# Minibinder designs against Cellulomonas 3-dehydroquinate dehydratase

Target sequence: MTGGMTGDGATPSTGPAGDPSGVRTLTLRGTTLGRGVPAVCVPLVAATPQAAAQDARTLPPGAADVVEVRLDHVRGSAQDPGLVTATLDAVRAVLPAHVPVLATFRSAREGGAQPADDAAYAAVVRAALASGTADAVDVELATPAAVRDDLLAAAREQGVPVVVSTHDFAGTPDADALVDVLRRQRDVGADVCKVAVMPHDADDVLTLLRATRAFAREADRPVVAIAMGGLGVVTRIAGEVFGSALTFGAVGATSAPGQVDALRLREVLALVHDAL

Starting binder: NRQWARILRKLAEILEQLAKSASPEVREVLQEVIEELRELAEEAEGDDDDDDDDDAFRRRFAA

All structures and effects here are computed by comparing predicted interfaces, and none is measured.

## I14→F + R58→D

The starting binder is the first template, the best design so far. Its I14, in helix 1, packs against target L271 and V272, while R58 in helix 3 has no lasting contact. Together, the substitutions are predicted to disfavor binding. The model cannot place this design reliably. A rigid ring may fit poorly between the target's aliphatic side chains, though the charge reversal could also contribute.

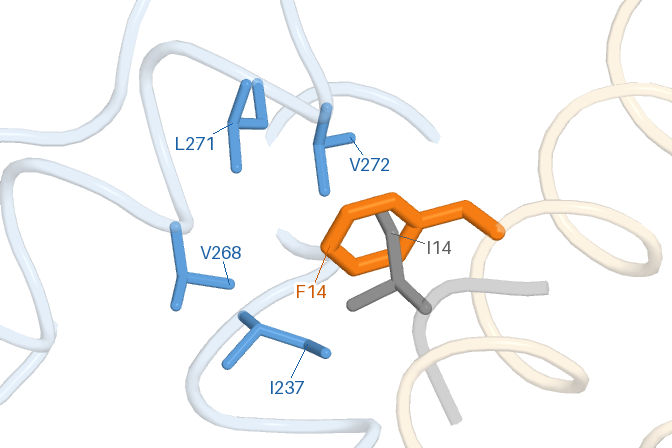
I14→F beside target I237, V268, L271 and V272, with the old side chain gray, the new one orange and target residues blue. These views use one predicted model apiece and draw its polar contacts as dashes; the description keeps to bonds found in a majority of the models.

## F61→W + A63→I

Neither F61 in the binder's helix 3 nor the terminal A63 holds a steady contact with the target. The computed verdict on this pair is beneficial, and it becomes the template.

W61 lies against target L206, L209, R210 and F242, while I63 stays unengaged. Binder V33 picks up target V234, and binder E36 forms a salt bridge with target R210, although binder R60 also approaches that positive charge. The broad indole plausibly anchors helix 3 across the nonpolar residues and the arginine's aliphatic stem. The contacts point to W61, but it is not tested alone.

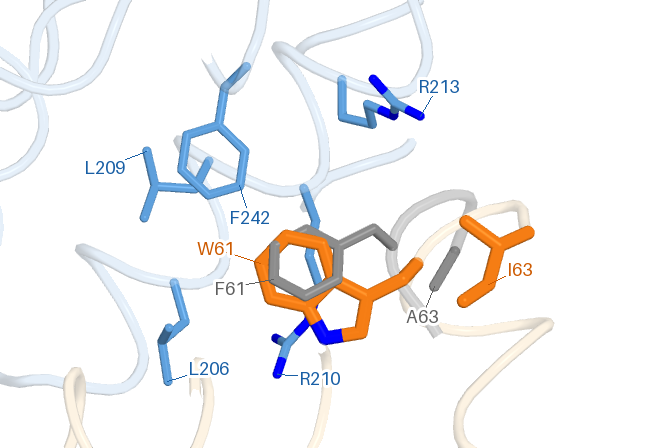
F61→W + A63→I, with target L206, L209, R210, R213 and F242.

## L37→K + W61→V

Binder L37, in helix 2, grazes target F242, and W61 covers L206, L209, R210 and F242. In this variant, predicted recognition of the target is much poorer. No dependable binding mode emerges. Valine is probably too short to span the tryptophan's patch, and lysine brings a charge to the same nonpolar region.

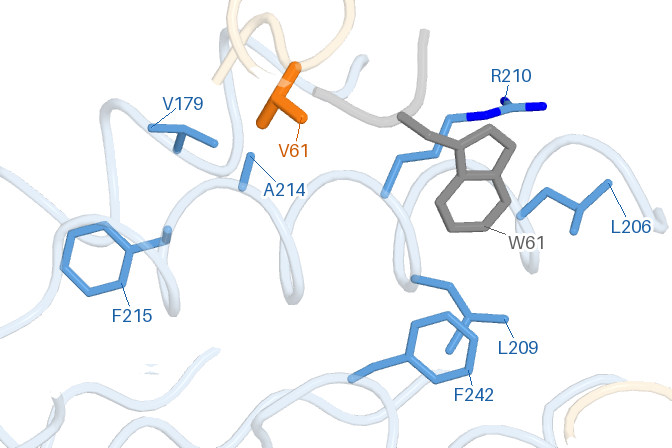
W61→V overlaid on the template's pose, with target L206, L209, R210 and F242.

## W4→R + V26→E

W4, near the start of the binder's helix 1, rests on target R213 and V241, and V26 in helix 2 sits against target G230. Frankly, the modelled mutant looks like a long step backward. Its position on the target is uncertain. Arginine would put a like charge beside R213, while glutamate would press a carboxylate against a glycine that has no side chain to pair with it.

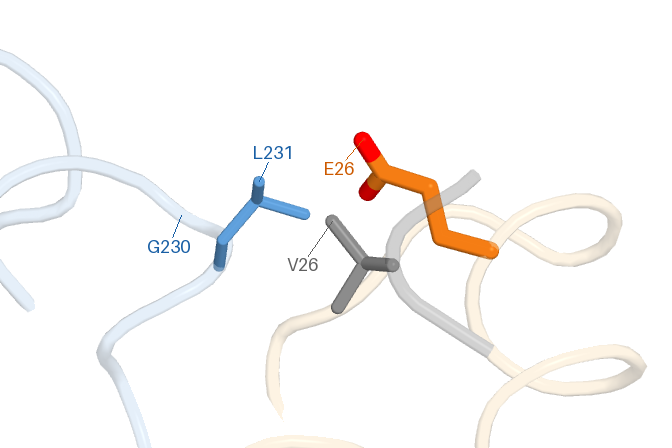
V26→E superimposed on the template's pose, near target G230 and L231.

## K10→Q + W61→F

Binder K10 in helix 1 leans on target A275, and W61 bridges target L206, L209, R210 and F242. With both substitutions applied, predicted binding is sharply reduced.

Q10 still touches A275. F61 keeps L206 and R210 and makes a backbone hydrogen bond to R210, but it misses L209 and F242. Binder L18 and E25 gain contacts with target V268 and L231, respectively, while binder V33 leaves target V205 and E36 loses its salt bridge. Since position 10 keeps its partner, the smaller ring at 61 is the likelier cause.

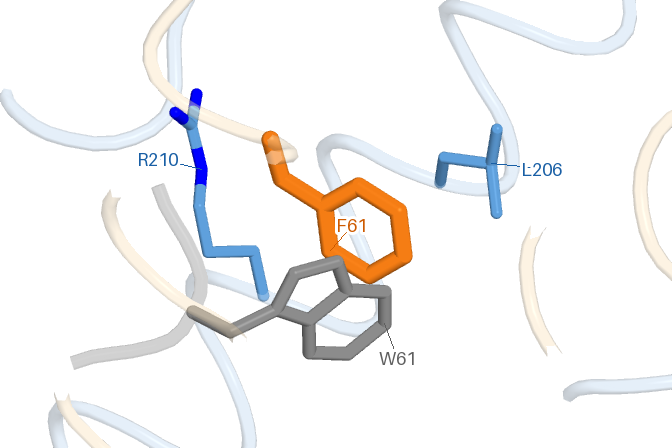
W61→F with the template laid onto the new pose, beside target L206 and R210.

## L15→N + E36→N

L15 in the binder's helix 1 contacts target V234, and E36 in helix 2 lies along target L206 while pairing with R210. These substitutions within the binding region are predicted to strongly disfavor binding. The model settles on no clear pose. Asparagine would put a polar amide against valine at 15 and remove the charge pair at 36. It is also a weak helix former at both sites.

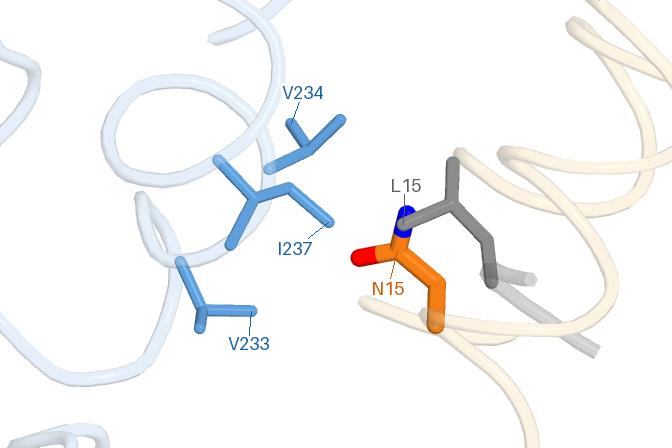
L15→N among target V233, V234 and I237.

## L18→E + E32→Y

Binder L18, in helix 1, only brushes target I237 and R264, while E32 in helix 2 packs against target A202. The computed verdict is severely detrimental. The design has no trustworthy placement. Despite the nearby arginine, glutamate may be costly to bury at 18, and tyrosine may be the wrong shape for the surface at A202.

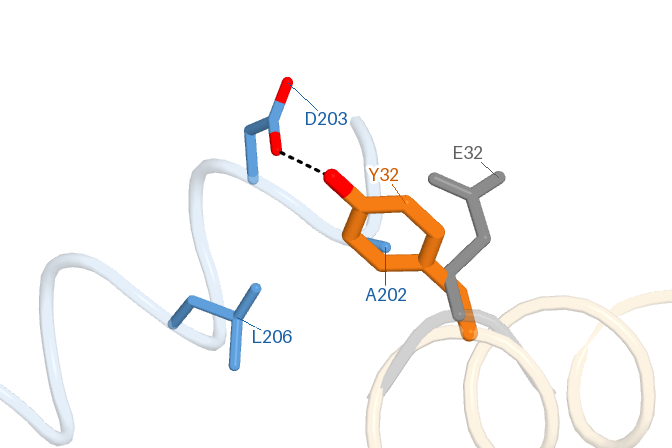
E32→Y near target A202, D203 and L206.

## R60→L + A62→G

Binder R60, in helix 3, lies against target R210 despite their like charges, and A62 in the tail lightly touches target A214 and R217. In this variant, recognition of the target is predicted to be poorer, so the template stays.

L60 hardly reaches R210, and G62 has no persistent contact. Binder R58 now comes close to the like-charged target R217, and binder R6 loses a hydrogen bond to the backbone of target A275. Removing one repulsion thus seems to cost packing and introduce another.

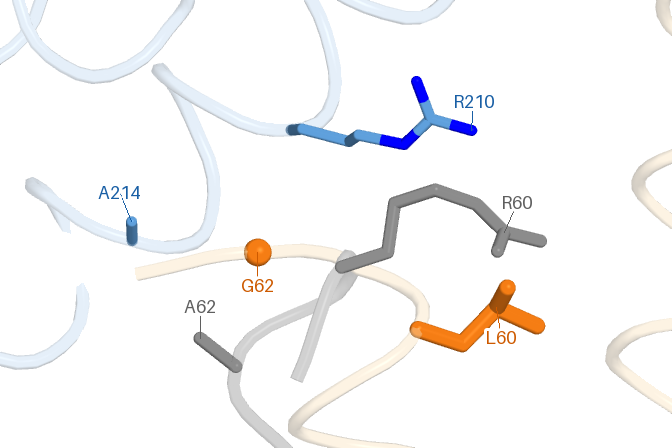
R60→L + A62→G, with target R210 and A214.

## K10→A + L15→V

In the binder's helix 1, K10 meets target A275 and L15 meets target V234. On the prediction, this mutant is a major step backward. It cannot be positioned with confidence. Both side chains get shorter and may fall short of their partners. Valine stays nonpolar, so position 15 may need leucine's reach as well as its hydrophobicity.

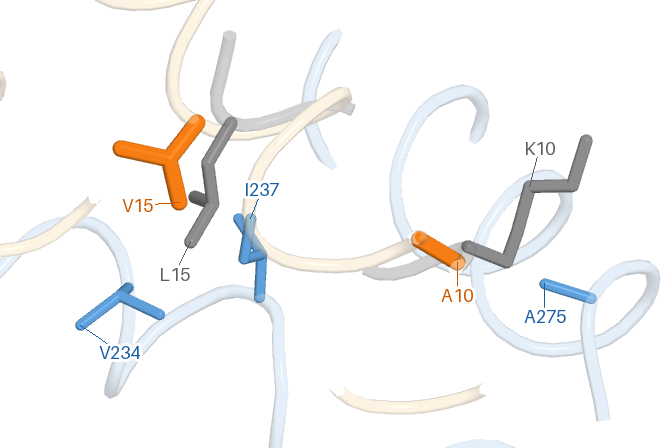
K10→A + L15→V, with target V234, I237 and A275.

## Q3→M + I14→M

Binder Q3 hydrogen-bonds to the backbone of target L276, and I14 fits against target L271 and V272. With the two methionines in place, binding is expected to be greatly reduced. The bound arrangement is left unresolved. Methionine lacks glutamine's hydrogen-bonding amide and, like phenylalanine earlier, may be a poor match for the compact, branched shape of I14.

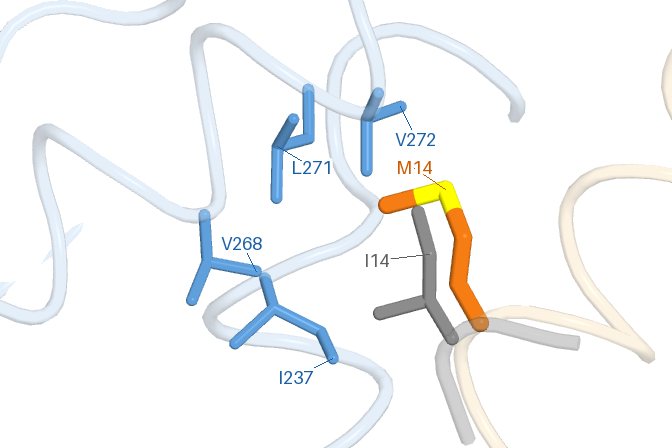
Q3→M + I14→M, shown at position 14 with target I237, V268, L271 and V272.

## L11→W + L40→V

L11 in the binder's helix 1 sits on target A238, while L40 in helix 2 has no stable target contact. The pair is predicted to weigh heavily against binding. No convincing complex results. Tryptophan probably overfills the space above the small alanine, and valine, less suited to helices than leucine, may unsettle helix 2.

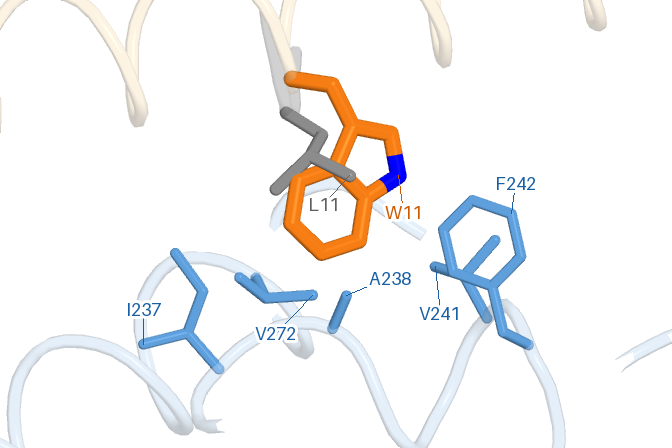
L11→W among target I237, A238, V241, F242 and V272.

## L15→A + W61→Y

Binder L15 covers target V234, and W61 spans target L206, L209, R210 and F242. The modelled verdict is strongly detrimental. The binder finds no well-defined seat. Alanine would leave a gap over V234, and tyrosine offers a smaller ring with a polar hydroxyl. Every replacement tried for either residue accompanies a large predicted loss, though always with a second substitution.

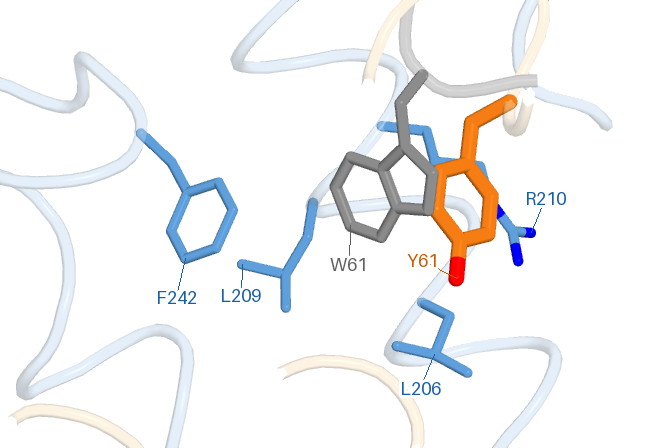
W61→Y placed on the template's pose, with target L206, L209, R210 and F242.

## L30→A + E32→D

On the binder's helix 2, L30 contacts target V233 and E32 contacts target A202. Computed recognition is far poorer in this variant. Its pose is too uncertain to interpret. Alanine gives up most of a nonpolar side chain that may also support the binder's core. Aspartate keeps the charge but has less reach and favors helices less.

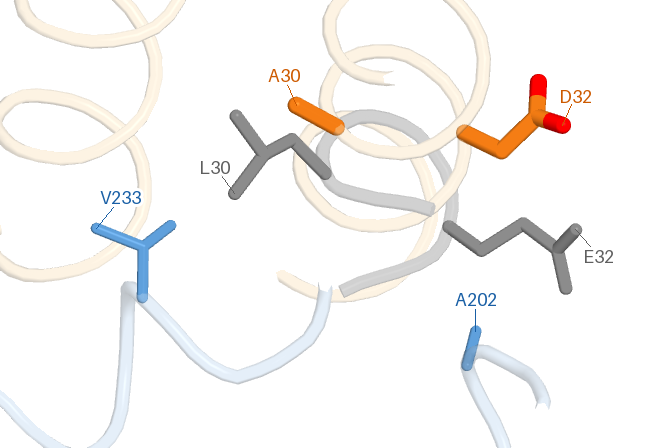
L30→A + E32→D overlaid on the template's pose, with target A202 and V233.

## L11→I + I14→H

Binder L11 rests on target A238, and I14, a helical turn away, on target L271 and V272. Honestly, the predicted result looks like a serious setback. The model offers no reliable docking arrangement. Histidine brings a polar ring to an aliphatic patch, and isoleucine's branch near the backbone may fit less well at 11. Either change could account for the loss.

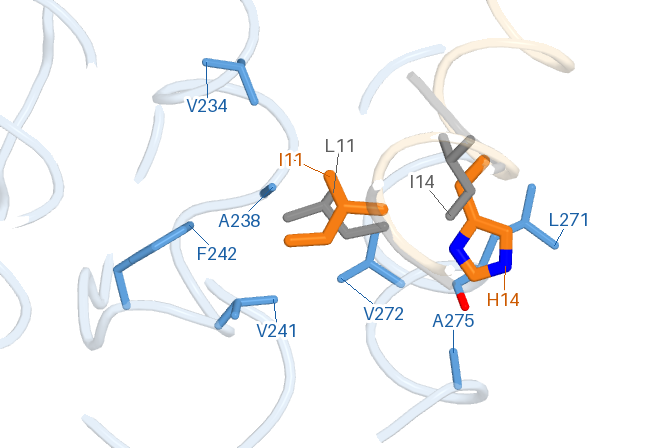
L11→I + I14→H, with target A238, V241, L271 and V272.

## V29→W + V33→I

In helix 2, binder V29 nestles against target D201, A202 and L231, and V33 against target V205, L206 and V234. With both enlarged, predicted binding drops steeply. The design lacks a credible bound position. Each valine is already closely surrounded, so extra bulk, especially the indole, likely pushes the helix away.

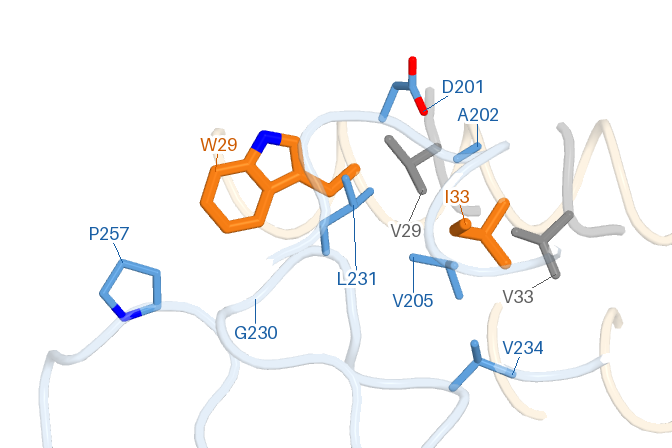
V29→W + V33→I, with target D201, A202, V205, L231 and V234.

## I7→A + A62→G

Binder I7, in helix 1, packs against target V241 and L276, while A62 skims target A214 and R217. These substitutions are predicted to favor binding, and the design becomes the template.

A7 lies against target A275 and L276, and G62 makes a backbone hydrogen bond to target R217. Binder W4 gains a hydrogen bond to the backbone of target V241, and binder L8 now reaches target V241 and F242. The salt bridge from binder E36 to target R210 disappears. Alanine may let helix 1 settle closer, while glycine may free the tail to turn. G62 makes no such bond when paired with R60→L, so its value may depend on context, and neither substitution can take sole credit.

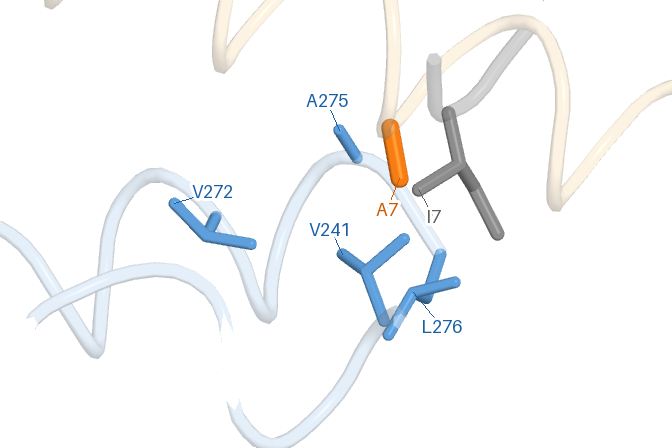
I7→A beside target V241, V272, A275 and L276.

## The best design

The best design carries I7→A + F61→W + A62→G + A63→I. It is predicted to bind far better than the starting binder, with a confidently modelled interface.

Final binder: NRQWARALRKLAEILEQLAKSASPEVREVLQEVIEELRELAEEAEGDDDDDDDDDAFRRRWGI

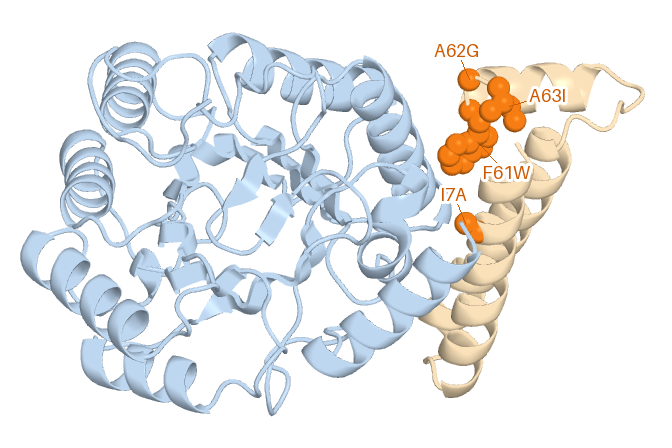
The final complex, with the target pale blue, the binder pale orange and side chains that differ from the start as orange spheres.

## What this target favors

The predictions favor closely fitted nonpolar side chains on a largely helical target surface. Because substitutions come in pairs, each positional preference is an inference.

On binder helix 1, they favor W4 against target R213 and V241, a small residue at 7, and L8 against V241 and F242. Binder L11, I14 and L15 supply medium-sized aliphatic side chains for the target surface around V234, A238, V268 and V272. On helix 2, compact V26, V29 and V33 suit target A202, V205 and L231, while L37 and L40 meet target F242.

Near the binder's C-terminus, tryptophan is favored at 61, covering target L209, R210 and F242, and a flexible G62 can reach target R217. Polar contacts at the edges appear helpful, but the best design does without the salt bridge to R210.

The predictions argue against adding charge or polarity to the nonpolar face, putting large rings at binder positions 11, 14 or 29, and shrinking L15, L30 or W61. Even conservative substitutions appear in designs with large predicted losses, so shape seems to matter alongside hydrophobicity.